# Design review: a minibinder against a carboxymuconolactone decarboxylase family protein

An arginine on a loop marked the binding site of this carboxymuconolactone decarboxylase family protein, offering a positive charge beside a largely helical surface. The binder had 77 residues. All structures and outcomes here were computed, and no affinity was measured.

Target sequence: MSQVELLTAEQAPLLAQPFYARGDPGPIVRALAHVPELMEPALSFIAAAFGPSQLDSRLKEIVVLRVSAANRCHYCIETHTGVAQRMCFSAEEIAALRREAPPPSAWGDVEHALLAFSDALSDHPDKATASLRPLFGEAEIVELVTVGSATIMLNRFATSLGLPA

Starting binder: MKIETKEDEAKAYYLVKKEFRGHGNIKTEEELDKAIEEIAKKLGMSKEDVKKTVEKIFDYIGSKFSDETLDFLKEVL

This is the structural model for those sequences.
């Protein structure tokens, strides 16, 4: 059970209403509606971090799902398993990202570097980018760290509030 | 304060936004009107100027989150 009520459109304050304009916005947004002044800055940042950029969206999703699995965030694991499926990751690839199976043999240096980065980010952040440096430019490294850090924030938000998957 | 220049408008926006954070749980138009009156008194602004500024705050949020962005957030959150 969630630790807070997940506000419906009828319950949510006026300042939150734009975020309900496309129907049920999901548990994270419905929980954020308790603190409507945080919604715009938080959701803007998340949209920018996870949205289209110079980095391939599949690479960003590797980080999001793998970090979520490393932190054992059930909500985020289930959400991003769905995202990965829609990005056409195979079942074998998804099992690896969820830390349920070894990496597929077809994966190369880039995927392995992202797994190492994702696995290290929460507990060894001072060493996490070492795997990225041979393969990514500085802007890409900063963006990958940003995506991974946003994921950790969401993992903690969803887990601490007991958000239903 | 009086709003006569674009610098005044920008200052009013930030002051009203700061005060409005204390009123974030407003659910009805009547509650909103009362908050506008309180902010106007505190900042020495007319009620009309505060109301227009609050409308700009809501317009900013609406302009920042397109249907495409809202749909994307629904997919990833």
């Amino acid at each position: 059970m969630s630790q807070v009520e997940l506000l419906t459109a009828e319950q949510a304050p006026l300042l939150a209403q734009p975020f309900y304009a496309r129907g049920d916005p999901g548990p994270i947004v419905r929980a954020l509606a308790h603190v409507p002044e945080l919604m715009e800055p938080a959701l803007s940042f998340i949209a920018a971090a996870f949205g289209p950029s110079q980095l391939d969206s599949r690479l960003k999703e590797i980080v999001v799902l793998r970090v979520s699995a490393a932190n054992r965030c059930h909500y985020c694991i289930e959400t991003h398993t769905g995202v990965a499926q829609r990005m056409c990751f195979s079942a074998e690839e998804i099992a690896a990202l969820r830390r349920e199976a070894p990496p597929p043999s077809a994966w190369g240096d880039v995927e392995h570097a992202l797994l190492a980065f994702s696995d290290a980010l929460s507990d060894h952040p001072d060493k996490a980018t070492a795997s990225l440096r041979p393969l990514f430019g500085e802007a890409e490294i900063v963006e990958l760290v940003t995506v991974g850090s946003a994921t950790i924030m969401l993992n903690r938000f969803a887990t601490s509030l007991g958000l239903p998957a | 304060m009086k709003i006569e220049t674009k610098e005044d408008e920008a200052k009013a926006y930030y002051l009203v936004k700061k005060e409005f954070r204390g009123h974030g749980n407003i659910k009805t138009e009547e509650e909103l009107d009362k908050a506008i009156e309180e902010i106007a008194k505190k900042l020495g602004m007319s009620k009309e100027d505060v109301k227009k500024t609050v409308e700009k705050i809501f317009d900013y949020i609406g302009s920042k989150f397109s249907d495409e962005t809202l749909d994307f957030l629904k997919e990833v959150l």

That arginine, the target's Arg22, formed salt bridges with binder Asp67 and Asp71. The binder's third and fourth helices covered target Phe19, Glu40 and Phe50, its final leucine reached Ile28, Ile46 and Leu154, and its first helix and following loop lay near Leu14 and Leu15. Each mutant was built on, and compared with, the current lead, initially the starting binder. Edits always refer to the binder.

## T69V

T69V was predicted to be harmless, with no real gain, and was not kept. Thr69, in the fourth helix, only grazed target Ala47, and valine did the same. Exchanging a hydroxyl for a methyl group apparently mattered little at so marginal a contact.

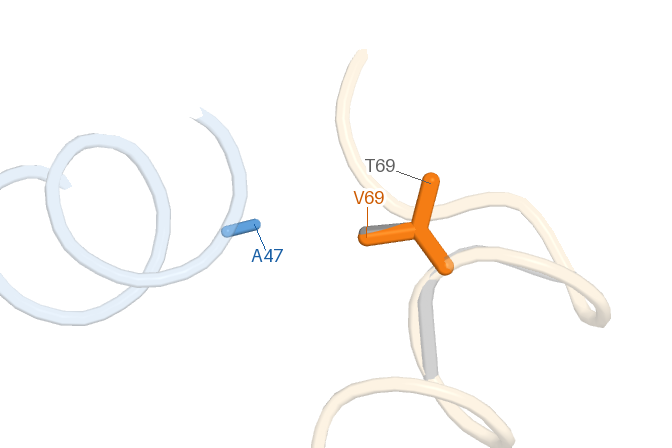
T69V beside target Ala47, with the old side chain gray, the new one orange and target residues blue. The close-ups each come from a single predicted structure, whose polar contacts are dashed; the text counts only contacts that most of the models share.

## H23Y

The calculation was indifferent to H23Y, so the current lead stayed. Neither histidine nor tyrosine at this loop position made a lasting contact with the target. Binder Ile61 lost its contact with target Leu15, at no evident cost.

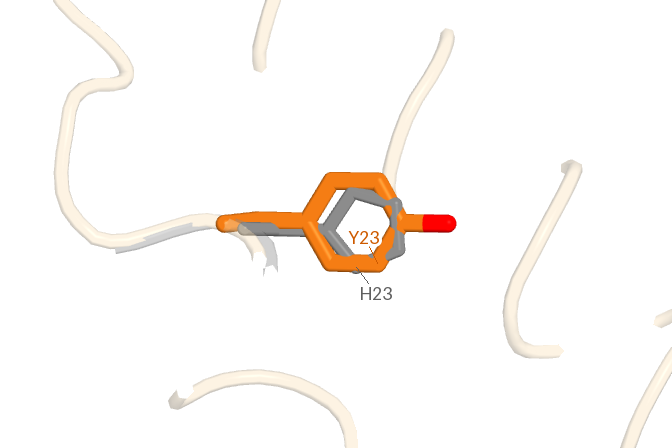
H23Y, with no target residue near enough to draw.

## F65K

F65K was computed to be strongly unfavorable and was discarded. Phe65, between the third and fourth helices, had rested against target Phe19, Glu40, Leu43 and Ser44. Lysine still touched Phe19 and hydrogen-bonded to Ser44, but no longer reached Leu43 or Glu40, and neighboring binder Lys64 lost its salt bridge to Glu40. A charged tip was probably a poor replacement for a ring on this partly nonpolar patch.

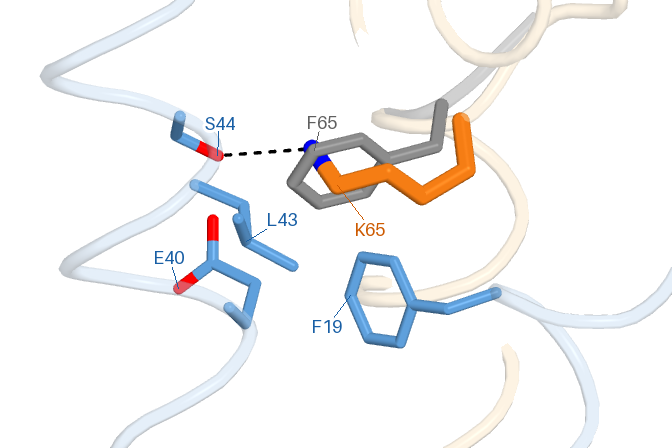
F65K among target Phe19, Glu40, Leu43 and Ser44.

## R21K and I61Y

The mutant combining R21K and I61Y underperformed in silico and was dropped. In the first helix, lysine preserved the contact of Arg21 with target Glu37. In the third, Ile61 had touched target Leu15, Pro18, Phe19 and Glu40, whereas tyrosine missed Pro18 and Phe19. Binder Lys64 also lost its hydrogen bond to target Ser44. A poorly fitting ring seemed the likelier cause, although neither edit was tested alone.

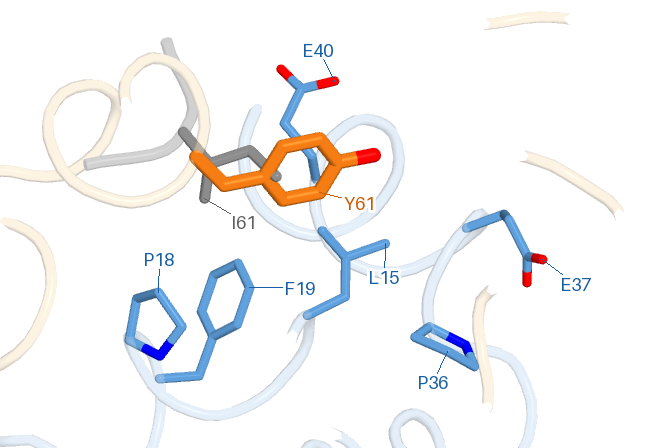
I61Y with target Leu15, Pro18, Phe19 and Glu40 among the nearby residues.

## D67H and L70F

Together, D67H and L70F were disfavored by the calculation, and neither was retained. Both sat in the fourth helix, facing target Arg22. Histidine stayed against the arginine but lacked the negative charge for a salt bridge. Phenylalanine kept the leucine's contact with target Phe19 while trading Arg22 for Pro18. Either edit could have loosened the hold on the arginine.

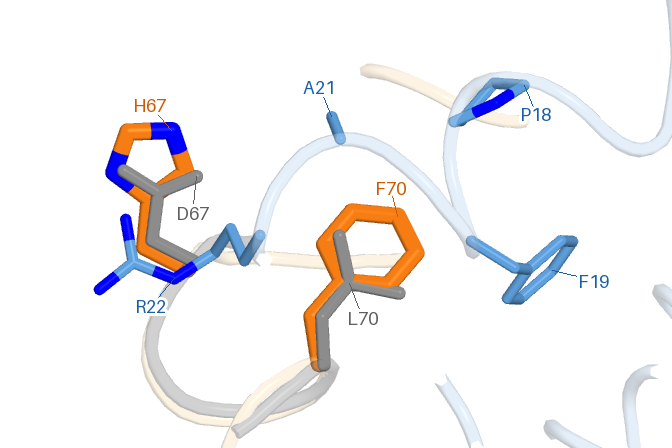
L70F and D67H near target Pro18, Phe19, Ala21 and Arg22.

## V76M

V76M came out level by the score and was not adopted. Like Val76 at the end of the fourth helix, methionine lay against target Phe50 and His80, with a backbone hydrogen bond to His80. It also reached target Val83, so there was room for a longer nonpolar side chain, but no predicted reward.

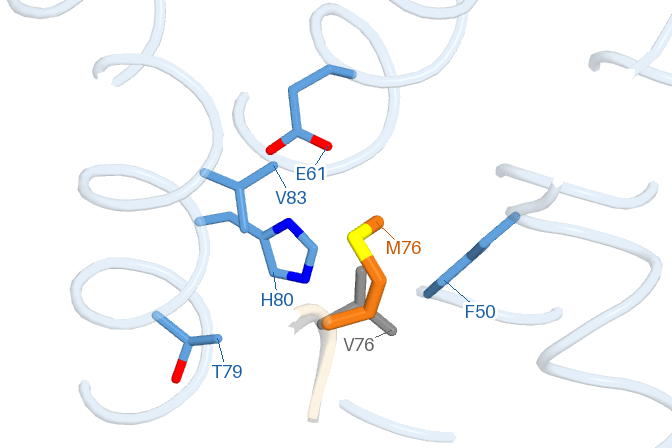
V76M near target Phe50, Thr79, His80 and Val83.

## F65M and E75R

Pairing F65M with E75R was predicted to be harmless but no better, leaving the current lead in place. Methionine held target Phe19 and Ser44, though not Glu40 or Leu43. Arginine, in the fourth helix, gave up the glutamate's salt bridge with target Arg86 and merely brushed Thr79 and Val83. Binder Lys64 lost its polar bonds to target Glu40 and Ser44, suggesting that these were dispensable. The contrast with F65K pointed to nonpolar character at position 65 mattering more than aromaticity.

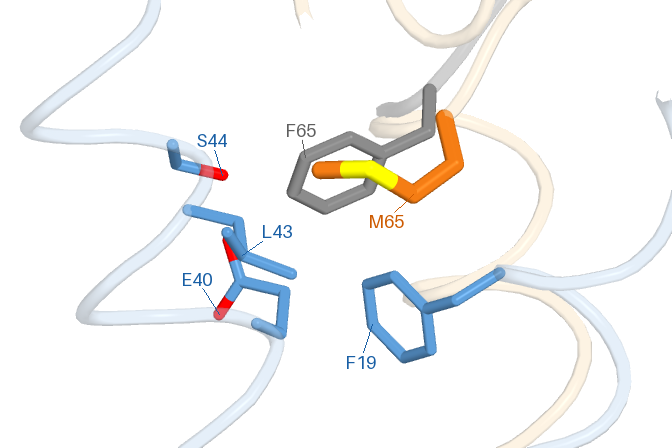
F65M beside target Phe19, Glu40, Leu43 and Ser44.

## F58W and K74Q

F58W with K74Q proved inferior by the score and was set aside. Phe58, in the third helix, had covered target Leu14 and Leu15, but the larger tryptophan touched only Leu14. In the fourth helix, glutamine kept the lysine's hydrogen bond to the backbone of target Arg22 and added contacts with that residue and target Pro25. Poorer coverage of Leu15 was a plausible cost, though the lost positive charge could also have contributed.

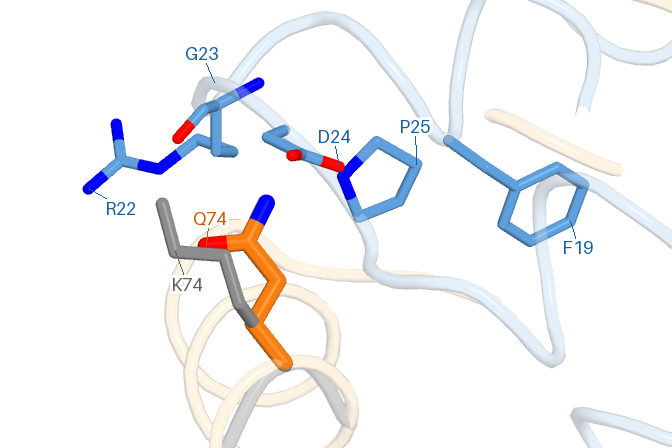
K74Q beside target Phe19 and the loop from Arg22 to Pro25.

## N25A and L77Q

The calculation disfavored N25A plus L77Q, and both were left behind. Binder Asn25 had only skimmed target Pro13 and Pro36, and alanine made no stable contact. The terminal Leu77 had nestled among target Ile28, Ile46 and Leu154. Glutamine kept Ile28 and a backbone hydrogen bond to target Tyr75, and bonded to the backbone of target Pro25, but left Ile46 and Leu154. The new polar bond probably could not repay the lost hydrophobic burial.

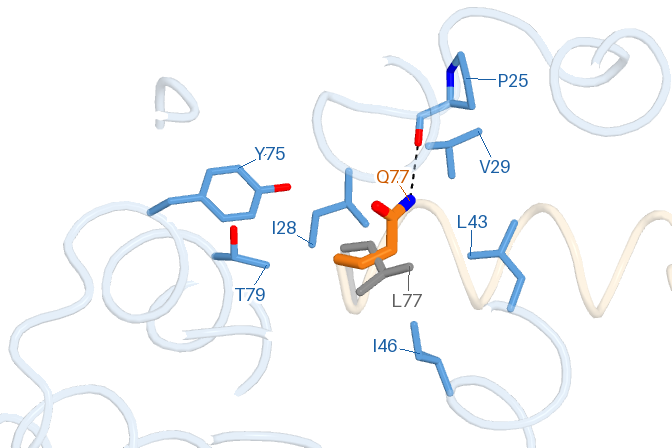
L77Q near target Pro25, Ile28, Ile46 and Tyr75.

## R21W and L77K

A mutant carrying R21W and L77K underperformed badly in silico and was rejected. Tryptophan stayed on target Glu37 and added Pro36, but removed a positive charge beside the glutamate. Lysine hydrogen-bonded to target Pro25 and Tyr75 while abandoning Ile28, Ile46 and Leu154. As with glutamine, binder Val76 stopped packing against target His80. A charge likely suited the nonpolar pocket poorly, though the tryptophan may have shared the blame.

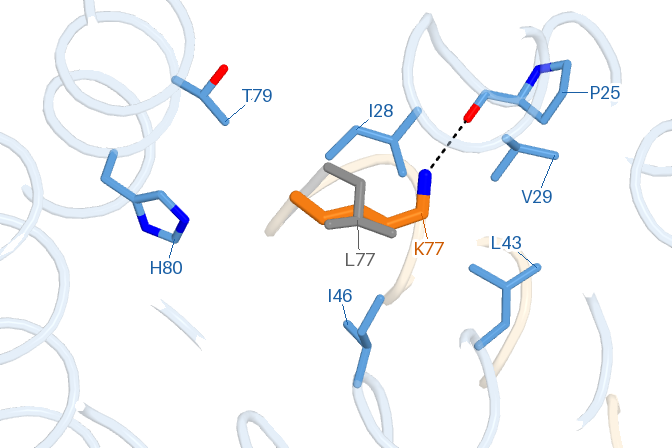
L77K near target Pro25, Ile28, Ile46 and His80.

## F65D and E75Y

F65D and E75Y were jointly predicted to be very harmful and went no further. The short, charged aspartate held none of the phenylalanine's contacts and may have been repelled by target Glu40. Binder Tyr75 lay against target Val83 and Arg86, with a backbone hydrogen bond to Arg86 but no salt bridge. Since the E75R mutant had tolerated losing that bridge, a charge at position 65 was again the stronger suspect.

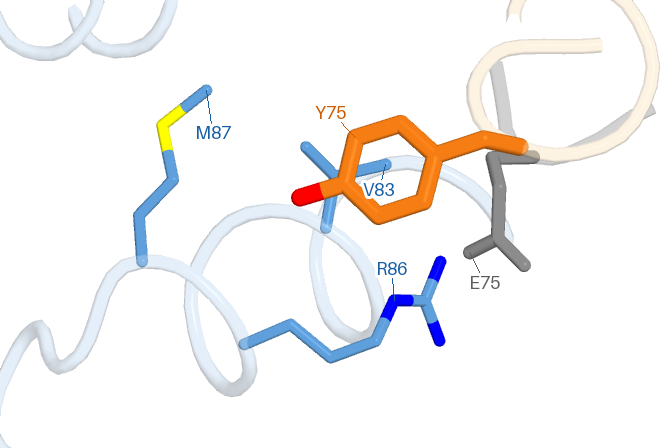
E75Y beside target Val83, Arg86 and Met87.

## K27L

K27L was computed to be neutral and was not carried forward. Lys27 had lightly touched the target from Gln11 to Leu14, while leucine made no persistent contact. Nearby, binder Ile26 lost its backbone hydrogen bond to target Leu14, and binder Lys17 gained contacts with target Leu15 and Glu37. This end of the interface seemed able to rearrange without penalty.

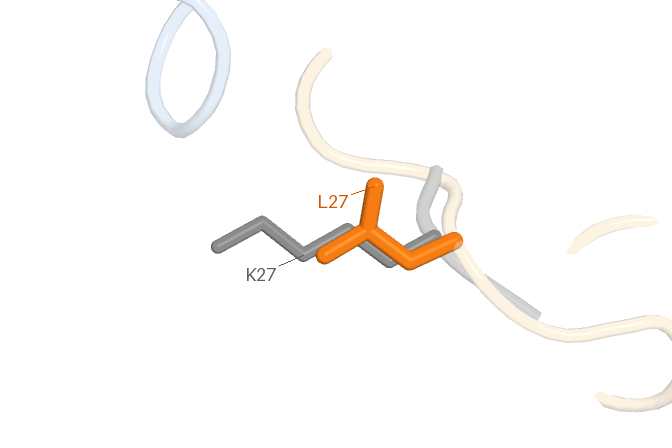
K27L, with the old binder laid onto the new pose and no target residue close enough to draw.

## F20L and H23Y

F20L together with H23Y outperformed the current lead in silico and replaced it. Phe20, in the first helix, had leaned on target Leu15, whereas leucine just grazed Leu14. The adjoining loop changed its backbone pairing: Tyr23 and Gly24 hydrogen-bonded to target Leu14 in place of Ile26, and Asn25 bonded to target Ala12. Binder Phe58 also gained target Pro18. H23Y alone had been neutral, so the smaller residue at position 20 may have let the loop settle, by itself or in concert with the tyrosine.

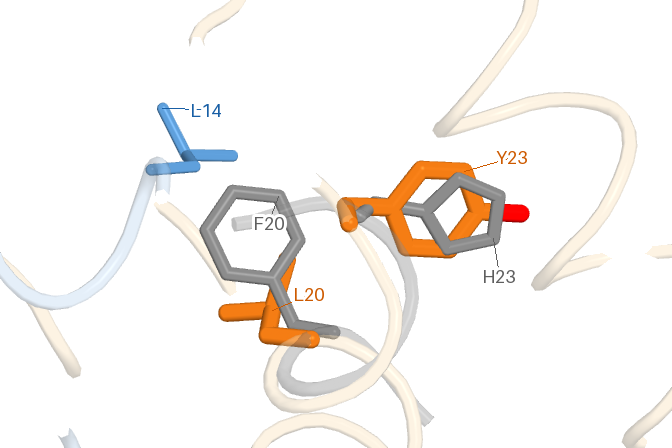
F20L and H23Y near target Leu14, with the old binder laid onto the new pose.

## N25P and I26P

The double edit N25P and I26P was favored by the calculation, and this mutant became the current lead. Binder Asn25 had by now been touching target Glu10 and Gln17. Proline kept Gln17 but lost Glu10 and, having no backbone NH, the hydrogen bond to Ala12. Pro26 lay against target Leu14 as isoleucine had, while binder Gly24 lost its bond to Leu14. The contacts did not explain the gain; the prolines may have stiffened the loop in a suitable shape.

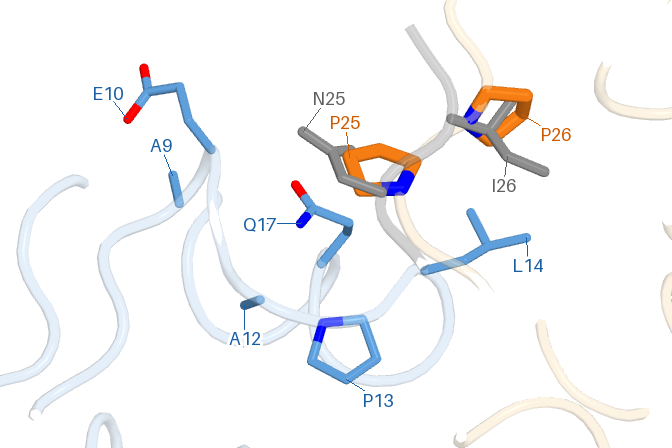
N25P and I26P near target Glu10, Ala12, Leu14 and Gln17.

## R21Y and L77I

R21Y combined with L77I was far inferior by the score and was discarded. Arg21 had formed a salt bridge with target Glu37 in the current lead. Tyrosine touched target Leu15, Pro36 and Glu37 without that charge pairing, and binder Tyr23 lost its backbone bond to target Leu14. Isoleucine kept target Ile28 and the bond to Tyr75 but missed Ile46 and Leu154, suggesting that the pocket selected for shape as well as hydrophobicity. Either edit could have caused the drop.

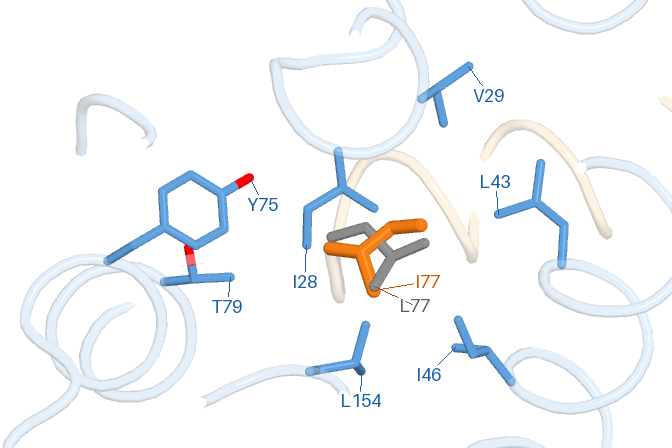
L77I near target Ile28, Ile46, Tyr75 and Leu154.

## K17S and E68K

K17S and E68K, made together, were computed to be unfavorable and were not kept. Lys17, in the first helix, had rested on target Glu37 and formed a salt bridge with Glu40. Serine, short and uncharged, lost both and only brushed target Leu15. Position 68 made no lasting contact with either side chain, so the missing lysine at the acidic patch was the more likely explanation.

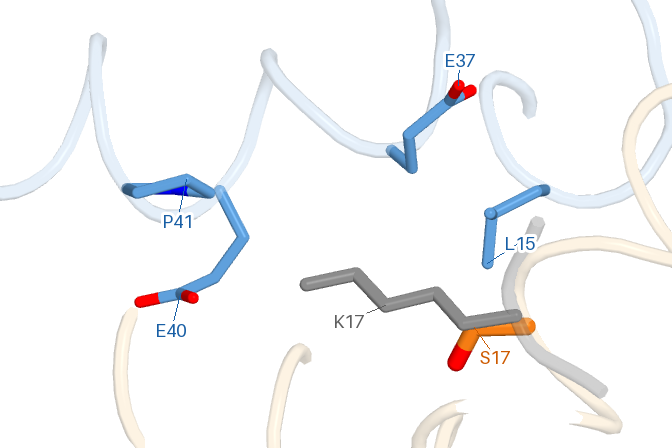
K17S near target Leu15, Glu37, Glu40 and Pro41.

## G24K

G24K was predicted to be helpful and was adopted. Glycine had skimmed target Ala12, Pro13 and Leu14, and lysine made similarly faint contact with Gln11, Pro13 and Leu14. Neighboring binder Pro25 newly rested on Leu14. With no new salt bridge, the benefit may have come from restricting the loop by removing a flexible glycine.

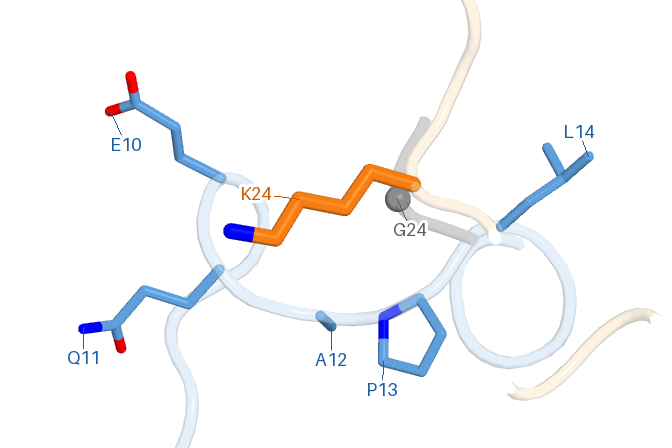
G24K beside the target stretch from Glu10 to Leu14.

## The final design

The G24K mutant was the best overall and far outperformed the starting binder in silico, with a confidently predicted interface. It carried F20L, H23Y, G24K, N25P and I26P, all in the first helix or the following loop.

Final binder: MKIETKEDEAKAYYLVKKELRGYKPPKTEEELDKAIEEIAKKLGMSKEDVKKTVEKIFDYIGSKFSDETLDFLKEVL

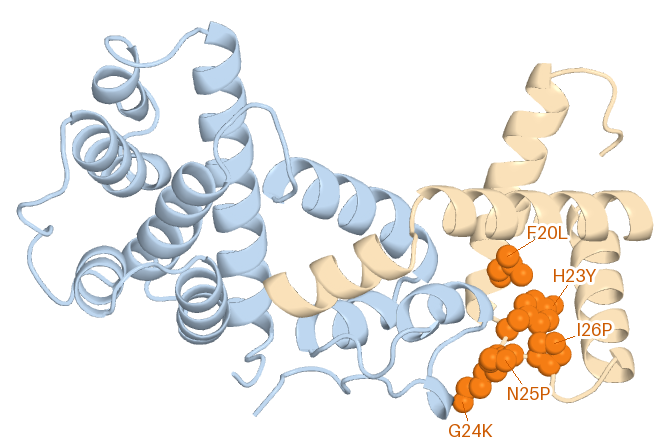
The final complex, with the target pale blue, the binder pale orange and side chains differing from the start as orange spheres.

## What this target wants from a binder

The predictions favored a nonpolar residue at binder position 65 against target Phe19, either phenylalanine or methionine, and disfavored mutants with a charge there. At position 77 they favored leucine, the only residue tried that reached target Ile46 and Leu154. They also preferred binder Phe58, Ile61 and Leu70 to larger aromatic replacements along the target surface from Leu14 to Phe19. Apart from F65K, this evidence came from paired edits, so individual contributions remained uncertain.

With the same caveat, the calculations favored positive binder residues at 17 and 21, facing target Glu37 and Glu40, and an acidic residue at 67, facing Arg22. The salt bridge to target Arg86 appeared optional, and modest nonpolar edits at binder positions 69 and 76 changed little.

The predicted gains all came near target Leu14, from binder Leu20 with Tyr23, followed by Lys24, Pro25 and Pro26. Overall, the predictions favored shaping that loop while preserving the nonpolar anchors, and avoiding trades of hydrophobic packing for extra hydrogen bonds.